The target was a DUF433 domain-containing protein from Acidobacteriota.

Target sequence: MAQRKPSIKTKRGNPSTHEMVREIYEGKVYEYYPLGEYVVAARGVCGGRPTPKYTRMDARWVIGYLKLGRTAEDLAAAHGVPVEAIHEVVKLQSAYDYEKSYV

Starting nanobody (both chains numbered sequentially): EVQLVESGGGLVQAGGSLGLSCSASGLTSIIIFMGWYRQAPGKQREFVARIVFYLGKNYADTVKGRFTISRDNAKNTVYLQMNSLKPEDTAVYYCSSLDIDPRRYWGQGTLVTVSS

Co-folded model of the target and the binder:
Amino acid sequence: MAQRKPSIKTKRGNPSTHEMVREIYEGKVYEYYPLGEYVVAARGVCGGRPTPKYTRMDARWVIGYLKLGRTAEDLAAAHGVPVEAIHEVVKLQSAYDYEKSYV
Amino acid sequence: EVQLVESGGGLVQAGGSLGLSCSASGLTSIIIFMGWYRQAPGKQREFVARIVFYLGKNYADTVKGRFTISRDNAKNTVYLQMNSLKPEDTAVYYCSSLDIDPRRYWGQGTLVTVSS
């Protein structure tokens, strides 16, 4: 029986709560804060930096490859994520850079 | 409408302690940072402390070891516990947050006065 892929969309995007979402993924606990429709801050993944759900695609890594000329479409296809997830990573990284430089 | 409401400001003797709180309401997007800035008369606003949901906490060097930021995970509320207060901590303290869009929000501020 072919294994059905779990949903890569996040749950509980409710701004009034900040409890981590807890799921079972491939027999293991997967805990995350949803940061968008596809992007999370997952416990134990990339130091808590944003990644598309169920991936280890560090936002810094994504930004680096885009600067080197890879397209969002190519990165999405290569890693089996929607292109929207790549766009969310870029948007979130921009927000983090903004906050880090804010005086 | 998004609103940030500070409370807990007041007058305190040097060496004393004071706790501030900030509650956020009316949010339409996920908040990724919440924190505190302060502005003394005639000076530029400066960063004090922020809490980052997945990376922890950051503090200005001038307050490390004396101030502690924390949050209530069930609410969009952050707290700033200020210990060992000094006259140079006198300022209006502003709560600020950044959502995922990103949009920045500010409270109206709460005055903290530390007397010698």
């Amino acid at each position: 029986m072919a294994q059905r892929k779990p949903s890569i969309k996040t749950k509980r995007g409710n701004p009034s709560t900040h409890e981590m979402v807890r799921e079972i993924y491939e027999g293991k606990v997967y805990e995350y804060y949803p940061l968008g429709e596809y992007v999370v801050a997952a416990r134990g993944v990339c130091g808590g930096r944003p990644t598309p759900k169920y991936t280890r695609m560090d936002a810094r890594w994504v930004i680096g490859y885009l600067k080197l000329g890879r397209t969002a479409e190519d990165l999405a296809a290569a890693h089996g994520v929607p292109v929207e997830a790549i766009h969310e990573v870029v948007k979130l990284q921009s927000a983090y850079d903004y906050e880090k430089s804010y005086v | 409408e998004v609103q940030l409401v500070e409370s807990g400001g007041g007058l305190v003797q040097a060496g004393g302690s004071l706790g501030l709180s900030c509650s956020a309401s009316g949010l339409t997007s996920i908040i990724i940072f919440m924190g505190w800035y302060r502005q003394a008369p005639g000076k530029q606003r400066e960063f004090v402390a922020r809490i980052v949901f997945y990376l922890g906490k950051n503090y200005a060097d001038t307050v490390k070891g004396r101030f502690t930021i924390s949050r209530d995970n069930a609410k969009n509320t952050v707290y700033l516990q200020m210990n060992s207060l000094k006259p140079e901590d006198t300022a209006v303290y502003y709560c600020s947050s950044l959502d995922i869009d990103p949009r920045r929000y500010w409270g109206q501020g709460t005055l903290v006065t530390v007397s010698s």

All structures and effects on binding below are a model's predictions, not measurements.

## Design 1: Leu98→Glu

Leu98, in the binder's CDR3, lay against target Ala95 and Tyr98. The predicted effect of Leu98→Glu on binding was strongly unfavorable. The model could no longer place the binder reliably, probably because a charged group suited this nonpolar patch of helix poorly.

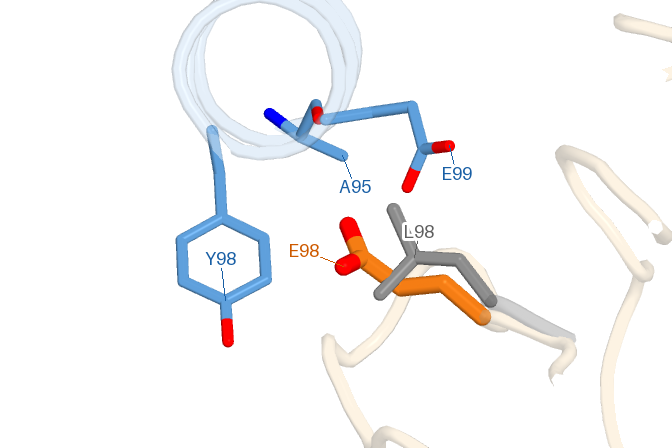
Leu98→Glu overlaid on the parent pose near target Ala95, Tyr98 and Glu99, with the old side chain gray, the new one orange and target residues blue. The close-ups each come from a single predicted structure, whose polar contacts are dashed; some don't hold up in repeat predictions, and the text doesn't count them.

## Design 2: Arg104→Glu

CDR3 Arg104 formed a salt bridge with target Glu99 and rested on target Tyr102. Per the model, binding weakened after Arg104→Glu. No dependable pose emerged, and the likely cause was the loss of the positive charge that had paired with Glu99.

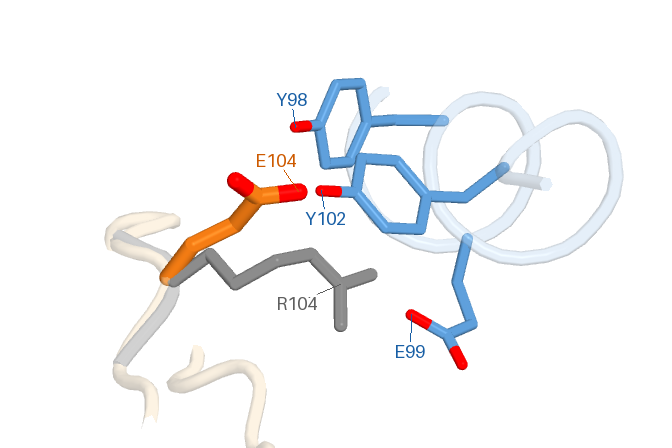
Arg104→Glu overlaid on the parent pose near target Tyr98, Glu99 and Tyr102.

## Design 3: Tyr54→His

CDR2 Tyr54 had no consistent contact with the target. With Tyr54→His, the complex was expected to be about as stable as before. The histidine packed against target Tyr33 and hydrogen-bonded to it, and packing appeared elsewhere, but these contacts brought no clear advantage. The parent sequence stayed unchanged.

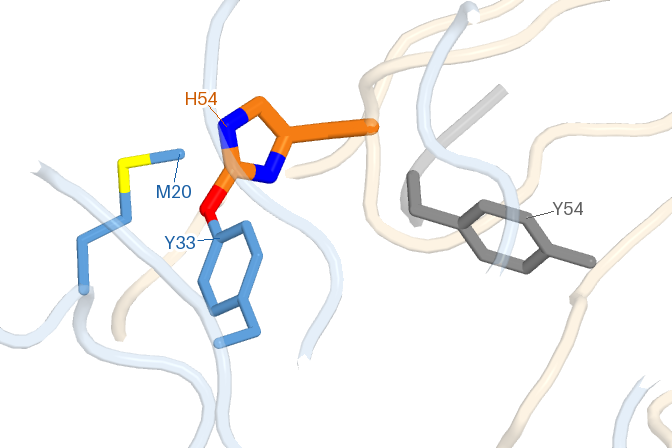
Tyr54→His near target Met20 and Tyr33, with the parent overlaid on the new pose.

## Design 4: Phe53→Tyr

CDR2 Phe53 sat against target His18 and Tyr33. The prediction for Phe53→Tyr showed essentially no effect on binding, and phenylalanine was retained. Tyrosine kept the same partners, suggesting that the ring made the contact and the hydroxyl added little.

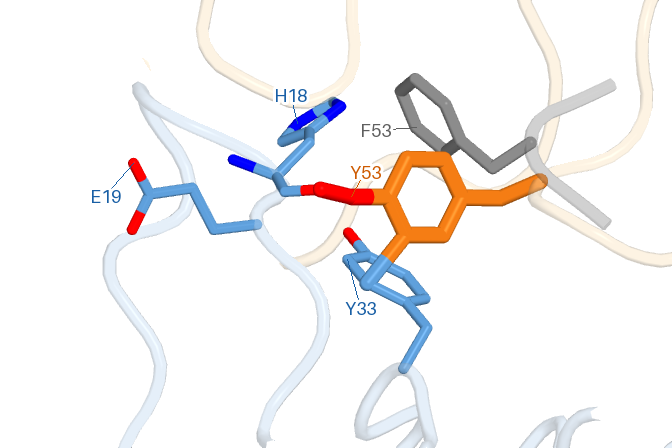
Phe53→Tyr beside target His18, Glu19 and Tyr33.

## Design 5: Leu55→Lys

CDR2 Leu55 only grazed target Gly47 and Gly48. After Leu55→Lys, modelled binding moved neither up nor down appreciably, so leucine stayed. Lysine merely brushed Gly48, while a few contacts shifted elsewhere. The position was probably exposed enough to tolerate a charge.

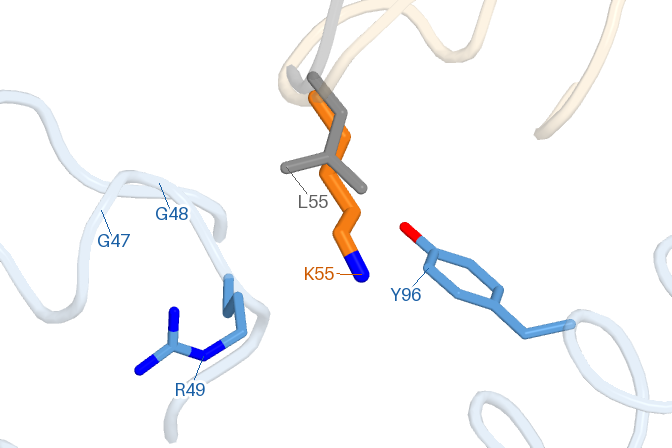
Leu55→Lys beside target Gly47, Gly48, Arg49 and Tyr96.

## Design 6: Phe33→Thr

CDR1 Phe33 packed against target Tyr96 and Glu99. Once the binder acquired Phe33→Thr, the complex was predicted to be more stable, and this design became the parent sequence.

Threonine stayed against Glu99 and hydrogen-bonded to it, so a small hydroxyl-bearing side chain plausibly suited the carboxylate better than a bulky ring. Contacts also rearranged elsewhere. Binder Leu27 reached target Pro15, binder Val52 met target Tyr96, and binder Tyr54 hydrogen-bonded to target His18, while some other packing on target His18 and Tyr33 was lost.

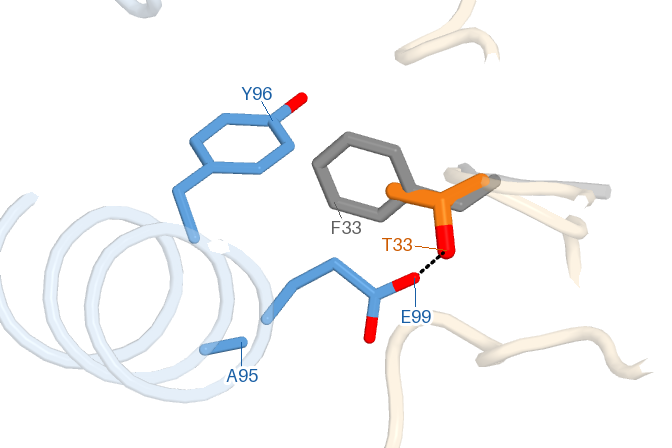
Phe33→Thr beside target Ala95, Tyr96 and Glu99.

## Design 7: Arg104→Tyr

Binder Arg104 still paired with target Glu99 and leaned on target Tyr102. The computed effect of Arg104→Tyr on binding was highly unfavorable. The model found no convincing arrangement of the chains, suggesting that a neutral aromatic ring could not make up for the salt bridge.

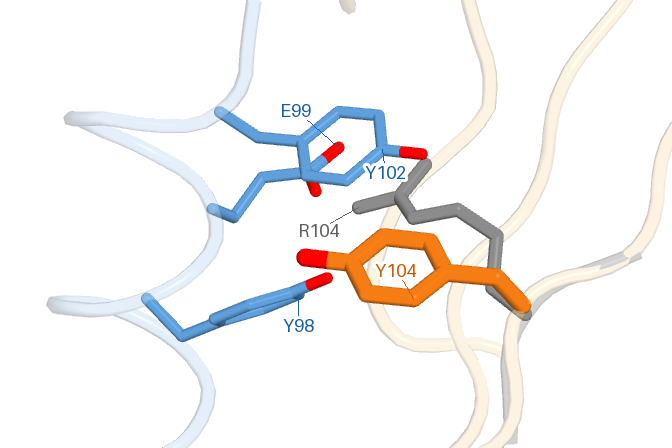
Arg104→Tyr overlaid on the parent pose near target Tyr98, Glu99 and Tyr102.

## Design 8: Tyr54→Asn

Binder Tyr54 now hydrogen-bonded to target His18 and packed against it and target Tyr33. Relative to the parent sequence, predicted binding fell after Tyr54→Asn. Asparagine scarcely reached Tyr33, and binder Leu55 and Ile100 also lost packing. Since histidine had been tolerated in the earlier parent, the reach and flat surface of a ring probably mattered here.

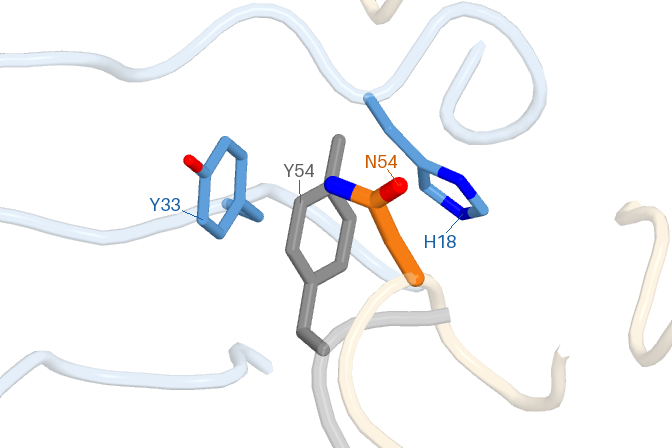
Tyr54→Asn beside target His18 and Tyr33.

## Design 9: Thr33→Pro and Arg50→Tyr

Binder Thr33 hydrogen-bonded to target Glu99. CDR2 Arg50 formed a salt bridge with that glutamate and hydrogen-bonded to the target backbone at Glu99 and Tyr102. With Thr33→Pro and Arg50→Tyr together, the complex was expected to be far less stable. No reliable pose remained. Removing polar partners of Glu99 was the likely cause, though neither substitution could be blamed individually.

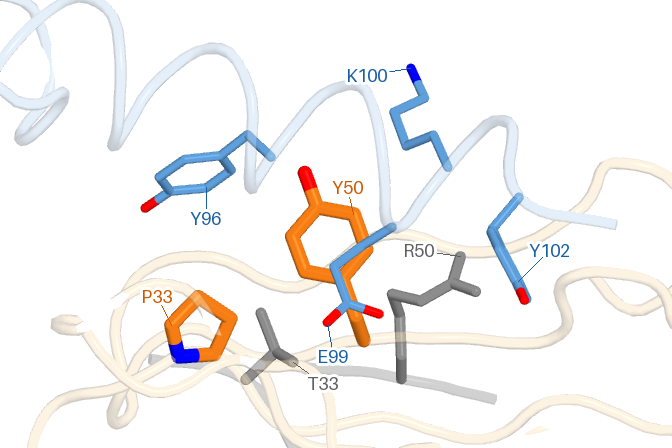
Thr33→Pro and Arg50→Tyr near target Tyr96, Glu99, Lys100 and Tyr102.

## Design 10: Leu27→Phe

CDR1 Leu27 rested on target Pro15. The predicted effect of Leu27→Phe on binding was negligible, and it was not adopted. The ring only skimmed target Pro15 and Ser16, so extra nonpolar bulk seemed to offer this loop little.

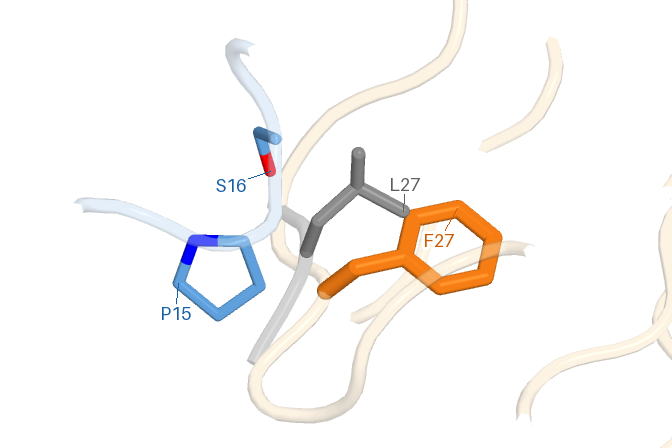
Leu27→Phe beside target Pro15 and Ser16.

## Design 11: Ile31→Gly and Val52→Pro

The backbone of CDR1 Ile31 hydrogen-bonded to target His18, and CDR2 Val52 touched target Tyr96. Per the model, binding dropped sharply after Ile31→Gly and Val52→Pro. The binder could not be positioned with confidence. Glycine loosens a backbone, whereas proline constrains it and removes an amide hydrogen, so either or both might have distorted the binding loops.

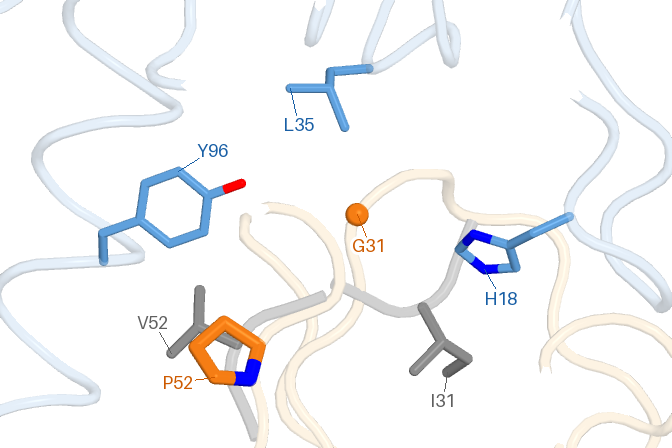
Ile31→Gly and Val52→Pro overlaid on the parent pose near target His18, Leu35 and Tyr96.

## Design 12: Leu55→Phe

In this parent sequence, binder Leu55 lay against target Arg49 and Tyr96. Given Leu55→Phe, the modelled complex was about as stable as before, and leucine was kept. Phenylalanine held on to Arg49 but not Tyr96, while framework Arg71 and Asn76 gained contacts with target His18. These changes may have offset each other.

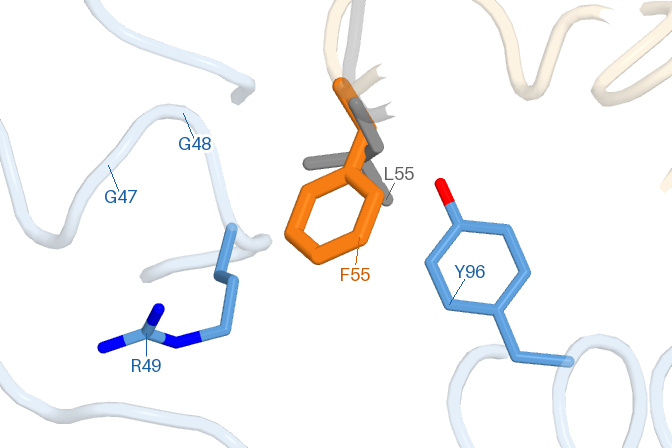
Leu55→Phe beside target Gly47, Gly48, Arg49 and Tyr96.

## Design 13: Arg50→Trp

Binder Arg50 engaged both the charge of target Glu99 and the nearby target backbone. The prediction for Arg50→Trp showed a severely unfavorable effect on binding. No trustworthy pose was found. This substitution isolated position 50, where a rigid, neutral indole presumably could not reproduce arginine's salt bridge and hydrogen bonds.

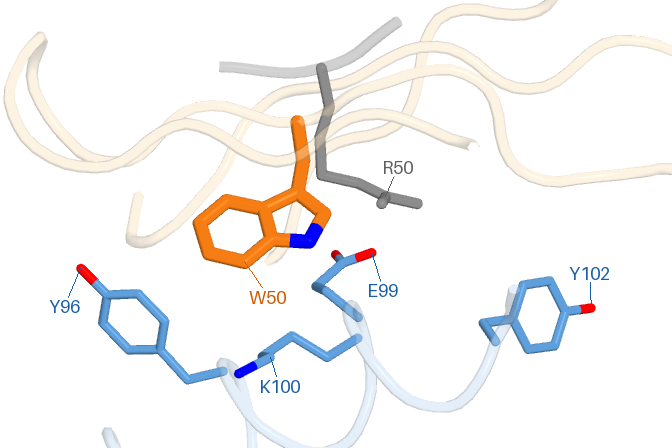
Arg50→Trp near target Tyr96, Glu99, Lys100 and Tyr102.

## Design 14: Val52→Ile and Pro102→Leu

Binder Val52 touched target Tyr96, while CDR3 Pro102 had no persistent contact in this parent. Computed binding rose after Val52→Ile and Pro102→Leu, and both were carried forward.

Ile52 kept Tyr96 and reached target Lys100, and Leu102 settled against target Ala95 and Tyr98. Binder Asp101 also regained a salt bridge with target Lys91, although some packing on target His18 and Leu35 was lost. The larger aliphatic side chains probably covered the helix more fully, but their separate contributions were unknown.

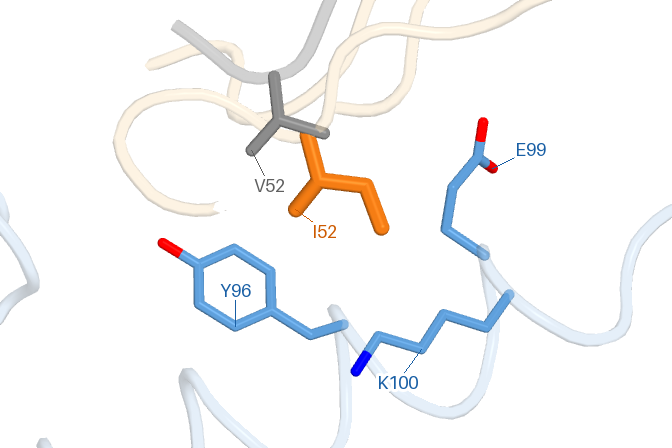
Val52→Ile beside target Tyr96, Glu99 and Lys100.

## Design 15: Leu98→Arg

Binder Leu98 packed against target Tyr98. With Leu98→Arg, the complex was predicted to be much less stable. Arginine kept that contact and even formed a salt bridge with target Glu99. However, framework Tyr37 and Trp106 lost their packing on target Val103 and Tyr102, respectively, and binder Leu27 lost its backbone hydrogen bond to target Ser16. Taken with the glutamate result, this suggested that the site needed a compact nonpolar residue rather than either charge.

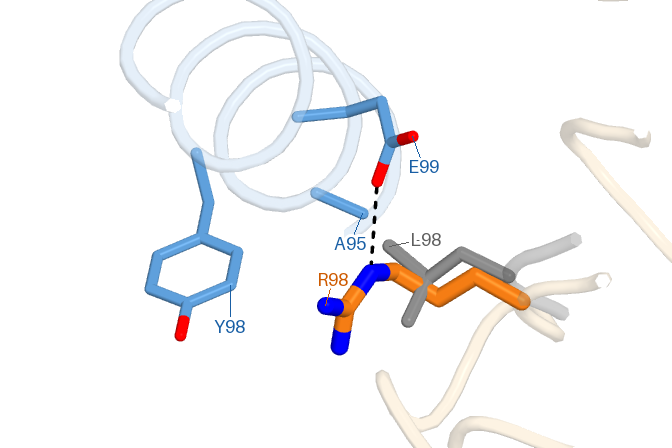
Leu98→Arg beside target Ala95, Tyr98 and Glu99.

## Design 16: Leu27→His

Binder Leu27 now touched target Pro15 and Ser16, and its backbone hydrogen-bonded to Ser16. The predicted effect of Leu27→His on binding was favorable, making this design the parent sequence.

Histidine preserved those contacts and added a side-chain hydrogen bond to Ser16. The binder backbone at Gly26 and Ile31 also bonded to target Ser16 and Pro15, respectively, while framework Asn76 released Pro15. A polar ring apparently secured CDR1 against this loop in a way that phenylalanine had not.

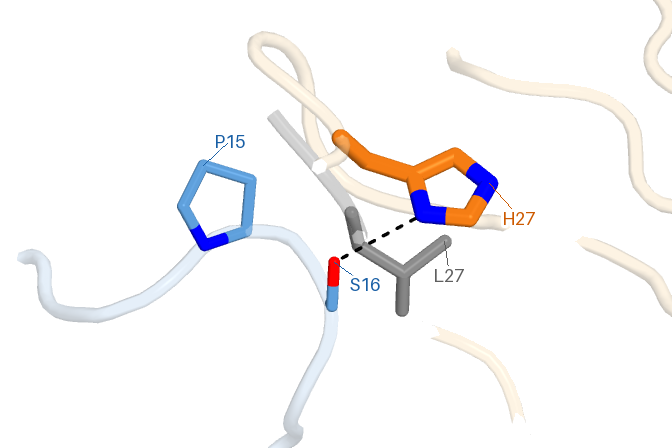
Leu27→His beside target Pro15 and Ser16.

## Design 17: Ile30→Leu

CDR1 Ile30 nestled against target His18 and Leu35. Per the model, binding declined after Ile30→Leu. Leucine made no lasting contact, and binder Gly26 and His27 lost their hydrogen bonds to target Ser16. Because the side chains are isomers, isoleucine's branching near the backbone probably helped to position the loop.

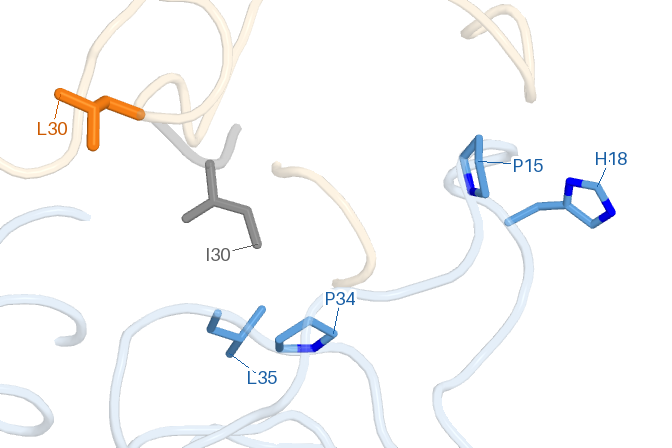
Ile30→Leu near target Pro15, His18, Pro34 and Leu35.

## Design 18: Arg104→Met

Binder Arg104 had retained its contacts with target Glu99 and Tyr102. With Arg104→Met, the complex was expected to be far less stable. The model settled on no credible pose. Methionine is long and flexible but uncharged, which again pointed to a need for the salt bridge.

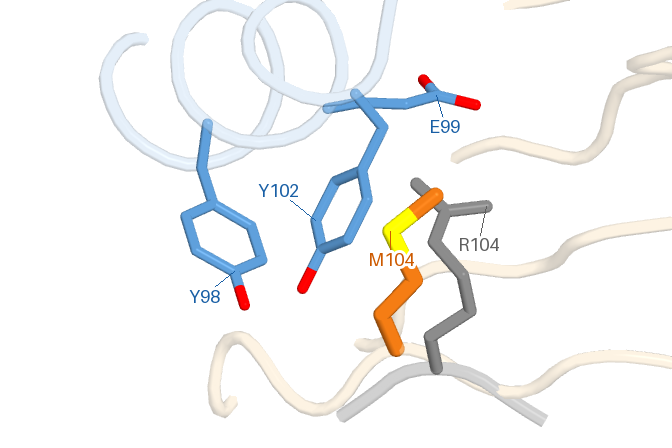
Arg104→Met overlaid on the parent pose near target Tyr98, Glu99 and Tyr102.

## What the predictions favored

Design 16 was the best overall. It carried Leu27→His, Phe33→Thr, Val52→Ile and Pro102→Leu, and was predicted to bind far better than the starting nanobody, with a confidently modelled interface.

Final sequence: EVQLVESGGGLVQAGGSLGLSCSASGHTSIIITMGWYRQAPGKQREFVARIIFYLGKNYADTVKGRFTISRDNAKNTVYLQMNSLKPEDTAVYYCSSLDIDLRRYWGQGTLVTVSS

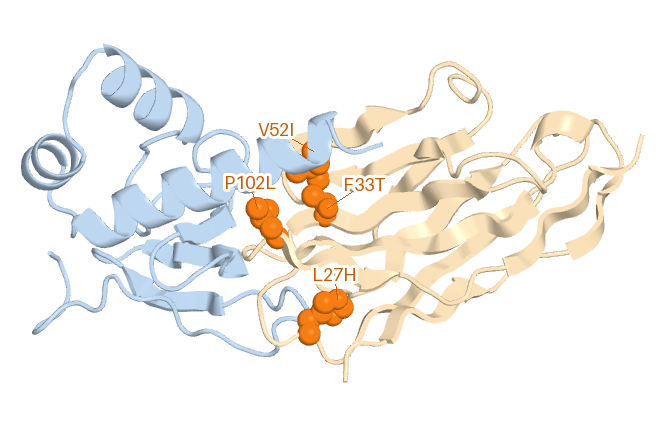
The whole final complex, with the target pale blue, the binder pale orange and side chains that differ from the start as orange spheres.

The predictions favored surrounding target Glu99 with polar partners: arginine at binder positions 50 and 104, and threonine at 33. Along the same helix, they favored aliphatic packing from binder Leu98 and the jointly introduced Ile52 and Leu102. Framework Tyr37, Arg45 and Trp106 held target Tyr102 but were never varied.

Around the target loop from Pro15 to His18, the preferred binder had a hydrogen-bonding histidine at 27, isoleucine at 30 and an aromatic ring at 54. Binder positions 53 and 55 tolerated the substitutions tried, without benefit.

The changes to avoid, according to the model, were replacing Arg50 or Arg104, putting either charge at binder position 98, shortening Tyr54 to asparagine and moving the branch of Ile30. The paired substitutions that brought proline or glycine into CDR1 and CDR2 were also disfavored.